Sizing up side chains in a minibinder against YoeB

The target was the endoribonuclease YoeB from Actinomycetota, or possibly one domain of it. Its binding site combined a largely hydrophobic stretch of strands with neighbouring loops, an arginine-bearing helix and the chain's C-terminal tail. The binder, a 94-residue miniprotein, faced this surface mainly with its third and fourth helices.

Target sequence: MRLVFTPRGWKDYVWWQANDRATLKRINRLIDDALRDPTTGIGKPEPLRHLLAGCWSRRIDEEHRLVYLVDGEDLIVLQARYHYEA

Starting binder: SLVMALLDILAALGIAKIVSKILDKYFPDPEDEKFRIYAMNAARLIESLITVGRKSKNEKTKAQLLEGILNLIKFVVKEIPEEAKAKKKRKANQ

Folding the sequences together gives this model.
């Protein structure tokens, strides 16, 4: 599979690189595992309940999720900074 | 196609900007910060999905993304008035 970042996905990724490299290391592991299998693995992969087209979420930490979708052979990272309201 | 035209219209509307203006007007207080962050993150996800849908070469994928985008917009549009009602009730009980 090819790894693709949207502009927002890339902006979030670079934000972690500048602000929290330990968390970026976890994001890299989540991306690698999603490239291997988009629907199973680390980070409790769950489908987004309001979407249809292969959108998934994996847990980065309590406040943040890696959000991605699969379109053909592309794994497209949409966001990596998502505040989850309790 | 009709799907592409709708995606173009949604992109031109600037949904994240609209949500930001609504939040600035109706949720300006420090206590509103968590809701503002939540609503803006949802609006940014909608914008990202619009971008992906417009770039996809698969018409079935475009249609599925458009349906999901519209469902997320409906969800966000419902939650903003519900939070305003909840805020009003909290202030009435103070």
């Amino acid at each position: 599979m090819r790894l693709v970042f949207t502009p927002r996905g890339w902006k979030d990724y670079v934000w972690w690189q500048a602000n929290d490299r330990a968390t970026l290391k976890r994001i890299n592991r989540l991306i690698d595992d999603a490239l291997r299998d988009p629907t199973t693995g680390i980070g409790k992969p769950e489908p987004l309940r309001h979407l249809l087209a292969g959108c998934w979420s994996r847990r980065i930490d309590e406040e943040h999720r890696l959000v991605y979708l699969v379109d053909g052979e592309d794994l497209i990272v949409l966001q990596a900074r998502y505040h989850y309201e309790a | 196609s009709l799907v592409m035209a709708l995606l173009d219209i949604l992109a031109a509307l600037g949904i994240a900007k609209i949500v930001s203006k609504i939040l600035d007007k109706y949720f300006p207080d420090p206590e509103d910060e968590k809701f503002r962050i939540y609503a803006m993150n949802a609006a940014r996800l909608i914008e990202s999905l619009i971008t992906v849908g417009r770039k996809s070469k698969n018409e079935k994928t475009k249609a599925q993304l458009l349906e999901g985008i519209l469902n997320l917009i409906k969800f966000v549009v419902k939650e903003i008035p519900e939070e305003a009602k909840a805020k009003k009730k909290r202030k009435a009980n103070q």

All structures and binding effects here were computed rather than measured, so however plausible, they remain predictions. Each design was built on the incumbent, the best binder so far, and compared with it.

1. G68W replaced a helix 4 glycine that only grazed the target's His50 and Leu51. The substitution was expected to hurt badly. The tryptophan lay against the target's Ala53 and Gly54 and hydrogen-bonded to the Ala53 backbone, while binder Val52 lost contact with target Leu69. So large a ring may have shifted how the helices sat.

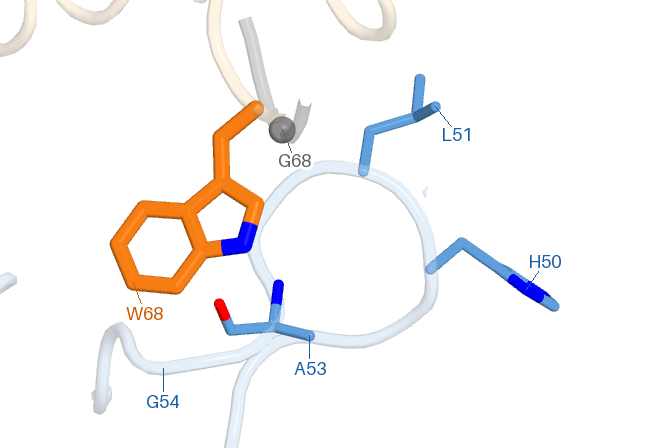
G68W beside the target's His50, Leu51, Ala53 and Gly54, with the old residue in gray, the new side chain in orange and target residues in blue. In every panel, a dashed line is a polar contact in that particular model; a bond that most other predictions lack is treated as absent in the text.

2. T61L and F75E both altered helix 4, where Thr61 had hydrogen-bonded to target Asp71 and Phe75 had rested on target His50. The pair was expected to help, and this design became the incumbent. Leu61 still touched Asp71, without the hydrogen bond, and Glu75 formed hydrogen bonds to the target's His50 and Tyr84. A polar residue plausibly suited those loops better than phenylalanine, though either substitution could have supplied the gain.

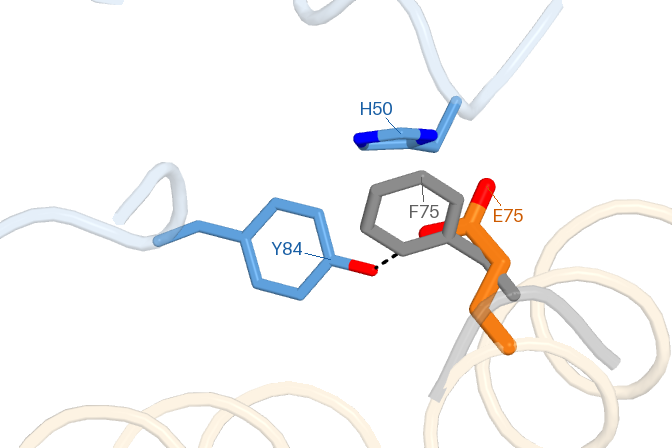
F75E with the target's His50 and Tyr84.

3. N41D came with L65R. On helix 3, Asn41 had touched target Tyr82 and hydrogen-bonded to Gln79 and the His83 backbone; Leu65 had leaned on target Ala53. Together the substitutions were expected to hurt severely. Asp41 kept only the Tyr82 contact, Arg65 reached the target's Ala53 backbone and Leu69, and binder Glu75 let go of target His50. Aspartate lacks asparagine's hydrogen-bond donor, a likely cost, but putting arginine against a leucine may also have mattered.

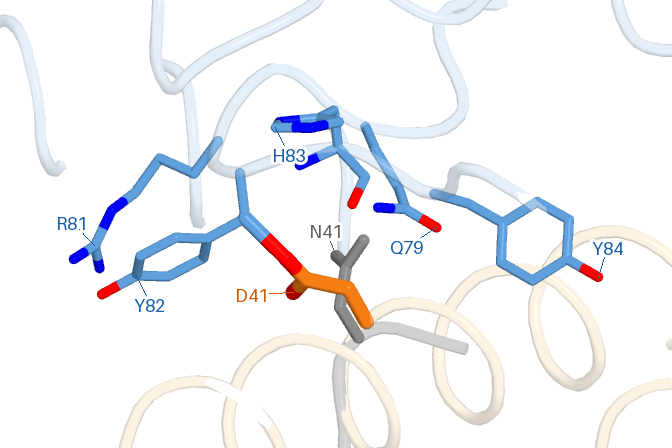
N41D among the target's Gln79, Tyr82 and His83.

4. A42K and R44Q changed an alanine that touched target Tyr84 and an arginine that sat against target Arg8. This combination was expected to help, so both were carried forward. Gln44 stayed against Arg8, Lys42 only brushed Tyr84, and binder Glu75 lost its hydrogen bond to that tyrosine. Relief of repulsion between the arginines was a reasonable explanation, although R44Q was never tried alone.

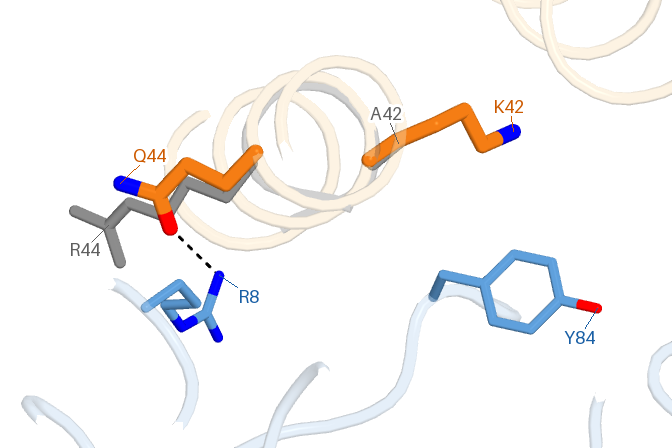
R44Q and A42K with the target's Arg8 and Tyr84.

5. Q44T and E75S replaced the glutamine resting on target Arg8 and the glutamate that by now only skimmed target His50. They were expected to hurt. Thr44 hydrogen-bonded to Arg8, Ser75 found no lasting partner, and binder Leu45 came away from target Tyr84. The new bond apparently did not make up for the reduced packing.

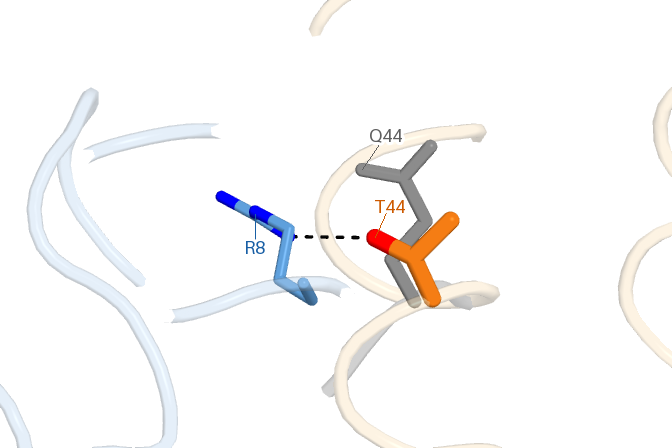
Q44T next to the target's Arg8.

6. N41E was paired with S48A. Asn41 had been hydrogen-bonding to the target's Arg8, Gln79 and His83 backbone, while Ser48 lay loosely by target Thr6, Arg8 and Leu78. The change was expected to hurt a great deal. Glu41 formed a salt bridge with Arg8 and touched target Tyr82, and Ala48 hardly met Leu78. Charge attraction seemed a poor exchange for the amide's bonds, though losing the serine hydroxyl could have contributed.

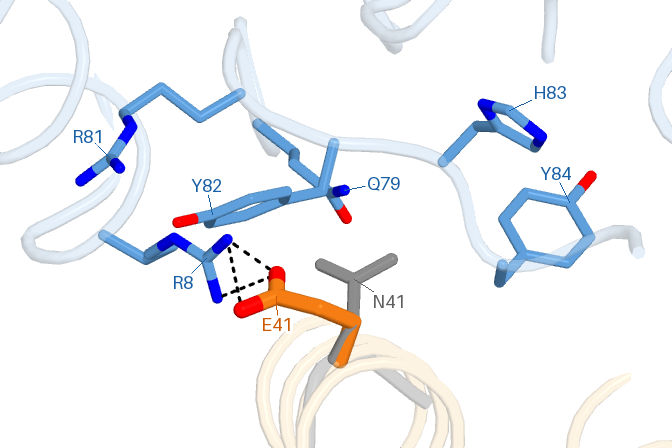
N41E with the target's Arg8, Gln79, Tyr82 and His83.

7. L45Q, made alone, exchanged the helix 3 leucine that packed against target Tyr84. It was expected to hurt badly. Gln45 kept that contact and added a hydrogen bond to target Gln79. The position probably needed a hydrophobic side chain, since an amide pulled out of water pays a price that a new bond may not cover.

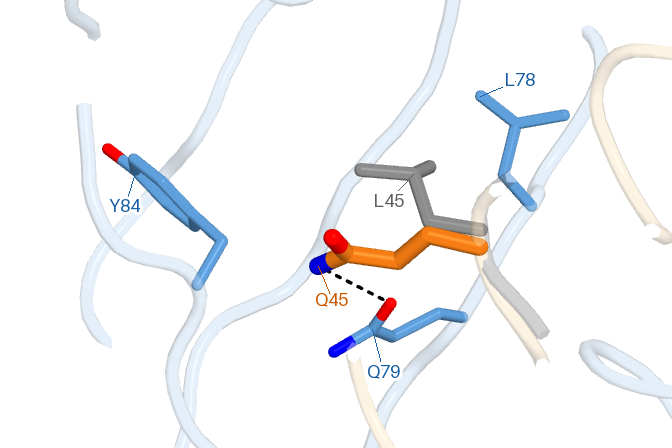
L45Q amid the target's Leu78, Gln79 and Tyr84.

8. S48Q and E75D altered lightly engaged residues: Ser48 near the target's Thr6, Arg8 and Leu78, and Glu75 near its His50. Little difference was expected, and the incumbent stayed. Gln48 hydrogen-bonded to the target's Thr6, Gln79 and Leu78 backbone, and Asp75 to His50. These bonds may merely have replaced ones otherwise made with water.

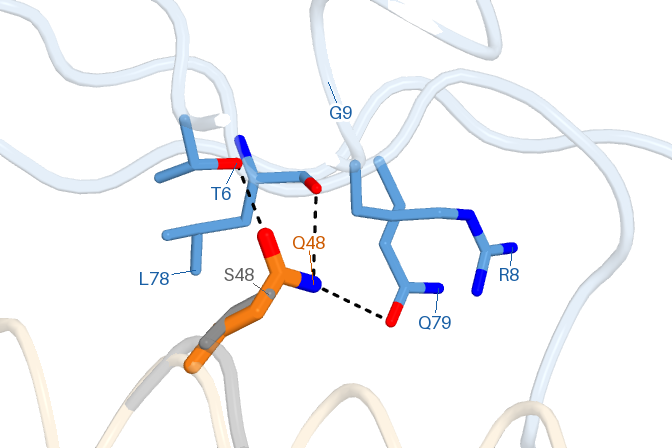
S48Q with the target's Thr6, Arg8, Leu78 and Gln79.

9. S48N and E75S revisited the same positions, with their faint contacts around target Thr6 and His50. This pairing was expected to hurt. Asn48 hydrogen-bonded to the target's Thr6 and Leu78 backbone, while Ser75 made no stable contact. Both designs containing E75S fell behind, which cast suspicion on that substitution without isolating it.

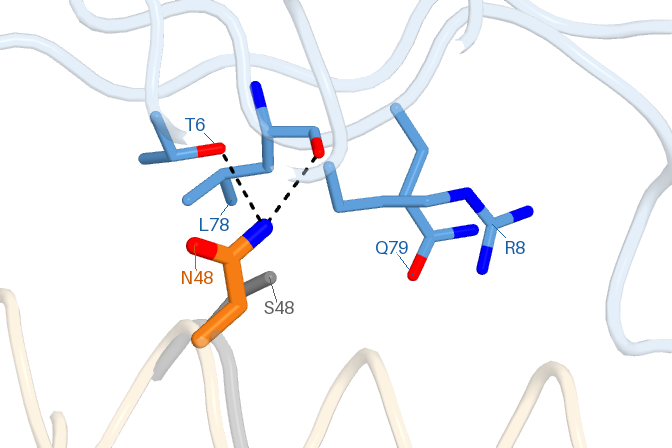
S48N with the target's Thr6, Arg8, Leu78 and Gln79.

10. Y38M removed a helix 3 tyrosine that lay along the target's Tyr84, Glu85 and Ala86. The effect was expected to be about neutral, and the tyrosine was kept. Met38 had no persistent contact, while binder Glu75 regained its hydrogen bond to Tyr84. Either packing at the tip of the tail was worth little, or the regained bond offset its loss.

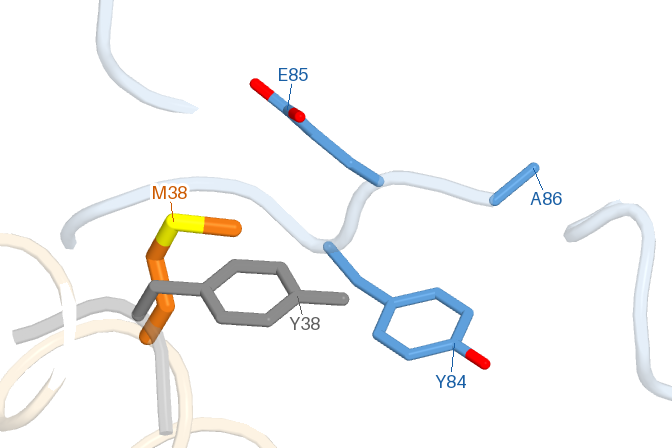
Y38M beside the target's Tyr84, Glu85 and Ala86.

11. I37Y and L45V replaced residues resting on target Tyr82 and Tyr84, respectively. They were expected to hurt severely. Both contacts survived and Val45 also touched target Leu52, but binder Asn41 lost its bond to the target's His83 backbone, and binder Tyr38 left target Ala86. The shorter valine, the bulkier tyrosine or both may have disturbed the fit along the tail.

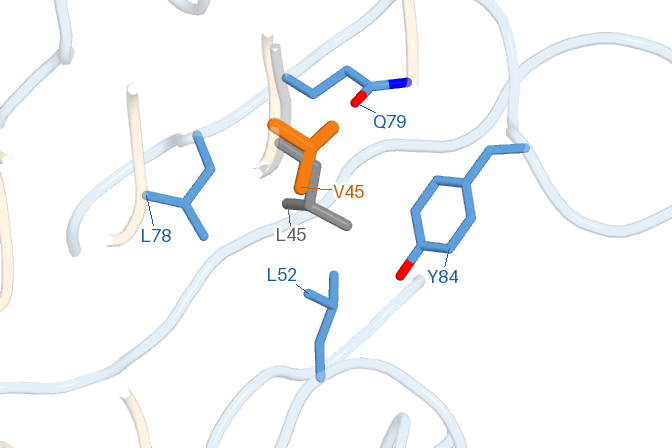
L45V among the target's Leu52, Leu78, Gln79 and Tyr84.

12. Q64E put a charge on helix 4 where glutamine had touched target Ala53. It was expected neither to help nor to hurt appreciably, and was not retained. Glu64 made only glancing contact with Ala53, suggesting that this interaction contributed little.

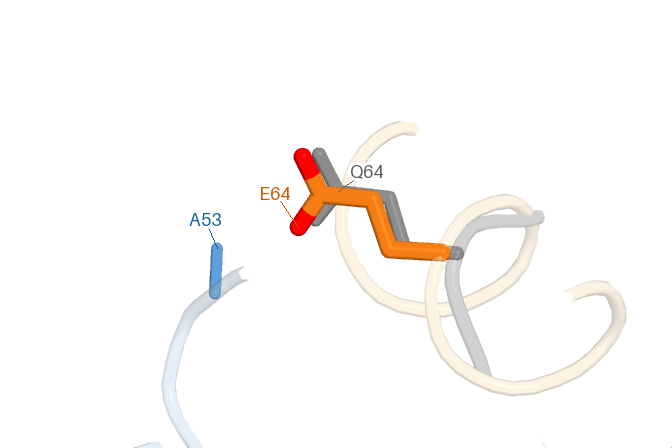
Q64E next to the target's Ala53.

13. L45R and E75D changed the leucine against target Tyr84 and the glutamate grazing target His50. The two were expected to hurt greatly. Arg45 stayed on Tyr84 and hydrogen-bonded to the target's Gln79 and His83 backbone; Asp75 scarcely reached target Leu51. Because E75D had been tolerated in design 8, the likelier cause was a charge at a position suited to leucine.

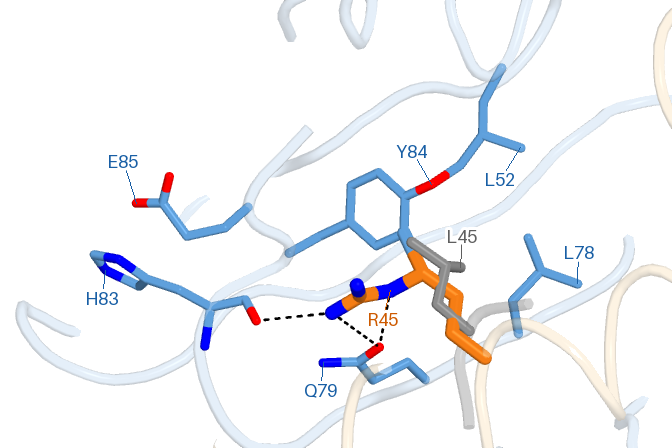
L45R with the target's Leu52, Leu78, Gln79, His83 and Tyr84.

14. L49K and L61V replaced leucines that touched target Leu51 and Asp71, respectively. These substitutions were expected to hurt badly. The binder could not be placed reliably on the target, so no contacts were available to explain the result. A lysine facing the target's leucine-rich surface was the more obvious suspect on chemical grounds.

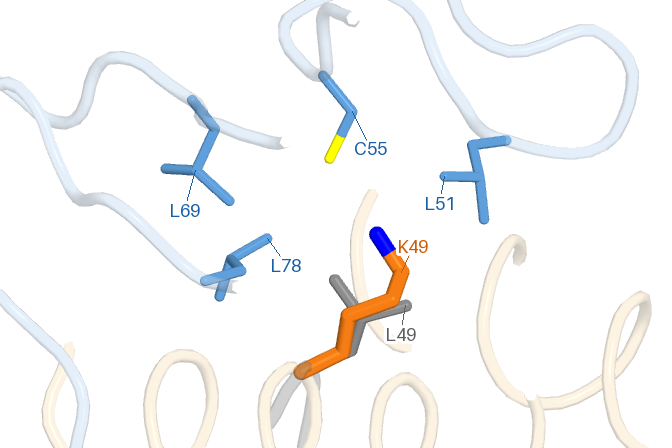
L49K with the target's Leu51, Cys55, Leu69 and Leu78.

15. N41R and E75Q exchanged the asparagine bonded to the target's Arg8, Gln79 and His83 backbone, and the glutamate near its His50. The result was expected to hurt. Arg41 made a salt bridge with target Asp12 and a bond from its own backbone to Gln79, but it lost His83 and approached the positive Arg8. Gln75 held no steady contact. Repulsion and the missing amide may have outweighed the salt bridge.

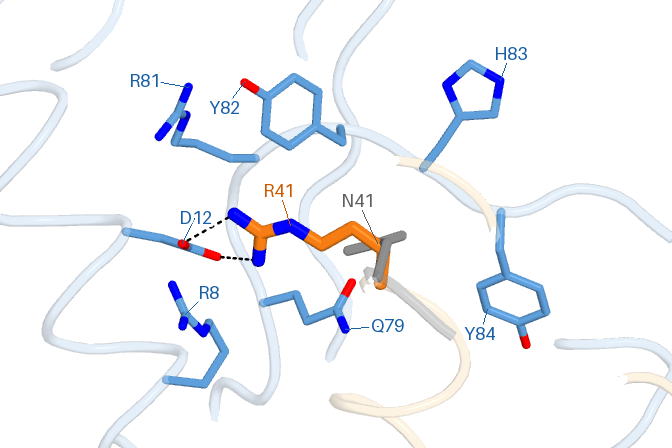
N41R with the target's Arg8, Asp12, Gln79, Tyr82 and His83.

16. V52A shortened a helix 3 valine that packed against the target's Leu69 and Ile76. The substitution was expected to help, and it joined the incumbent. Ala52 touched those residues only lightly, but binder Ser48, a turn away, now met target Arg8 and hydrogen-bonded to Thr6 and the Leu78 backbone. The smaller side chain probably let the helix settle closer, and alanine also favors helices more than valine does.

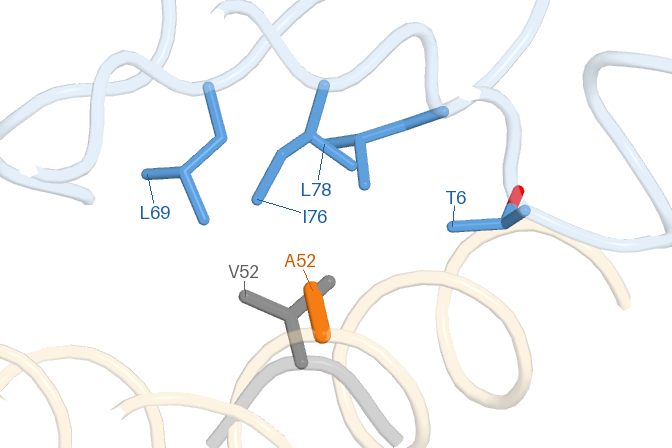
V52A with the target's Thr6, Leu69, Ile76 and Leu78.

Design 16 was the best overall, carrying A42K, R44Q, V52A, T61L and F75E. It was predicted to be far better than the start, with a confidently modelled interface.

Final binder: SLVMALLDILAALGIAKIVSKILDKYFPDPEDEKFRIYAMNKAQLIESLITAGRKSKNEKLKAQLLEGILNLIKEVVKEIPEEAKAKKKRKANQ

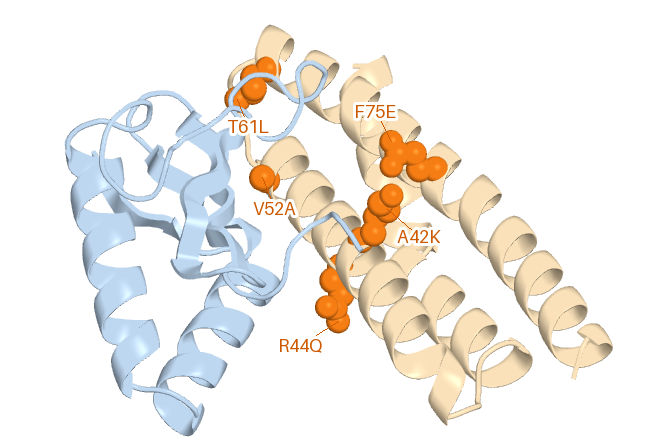
The final complex, with the target in pale blue, the binder in pale orange and side chains that differ from the start as orange spheres.

The predictions favored an interface carried by helix 3. They preferred leucine at binder position 45, against target Tyr84, and asparagine at 41, bonding to target Arg8 and the His83 backbone. Leucine also appeared suitable at 49, which ended against the target's Leu52 and Leu78, although the evidence for 41 and 49 came from paired substitutions. A small alanine at binder position 52 was preferred to valine, and accompanied closer engagement of Ser48.

Around that core, the favored binder had neutral Gln44 beside target Arg8, Leu61 on target Leu69 and Asp71, and Glu75 in a salt bridge with target Arg49. None was tested alone, nor was binder Lys42, which ended near the like charge of Arg49. Binder positions 38 and 64 tolerated the changes tried. The predictions argued against tryptophan at 68, polar side chains at 45, and probably charges at 41 or 49. Extra hydrogen bonds and salt bridges did not rescue designs that gave up a well-fitted leucine or asparagine.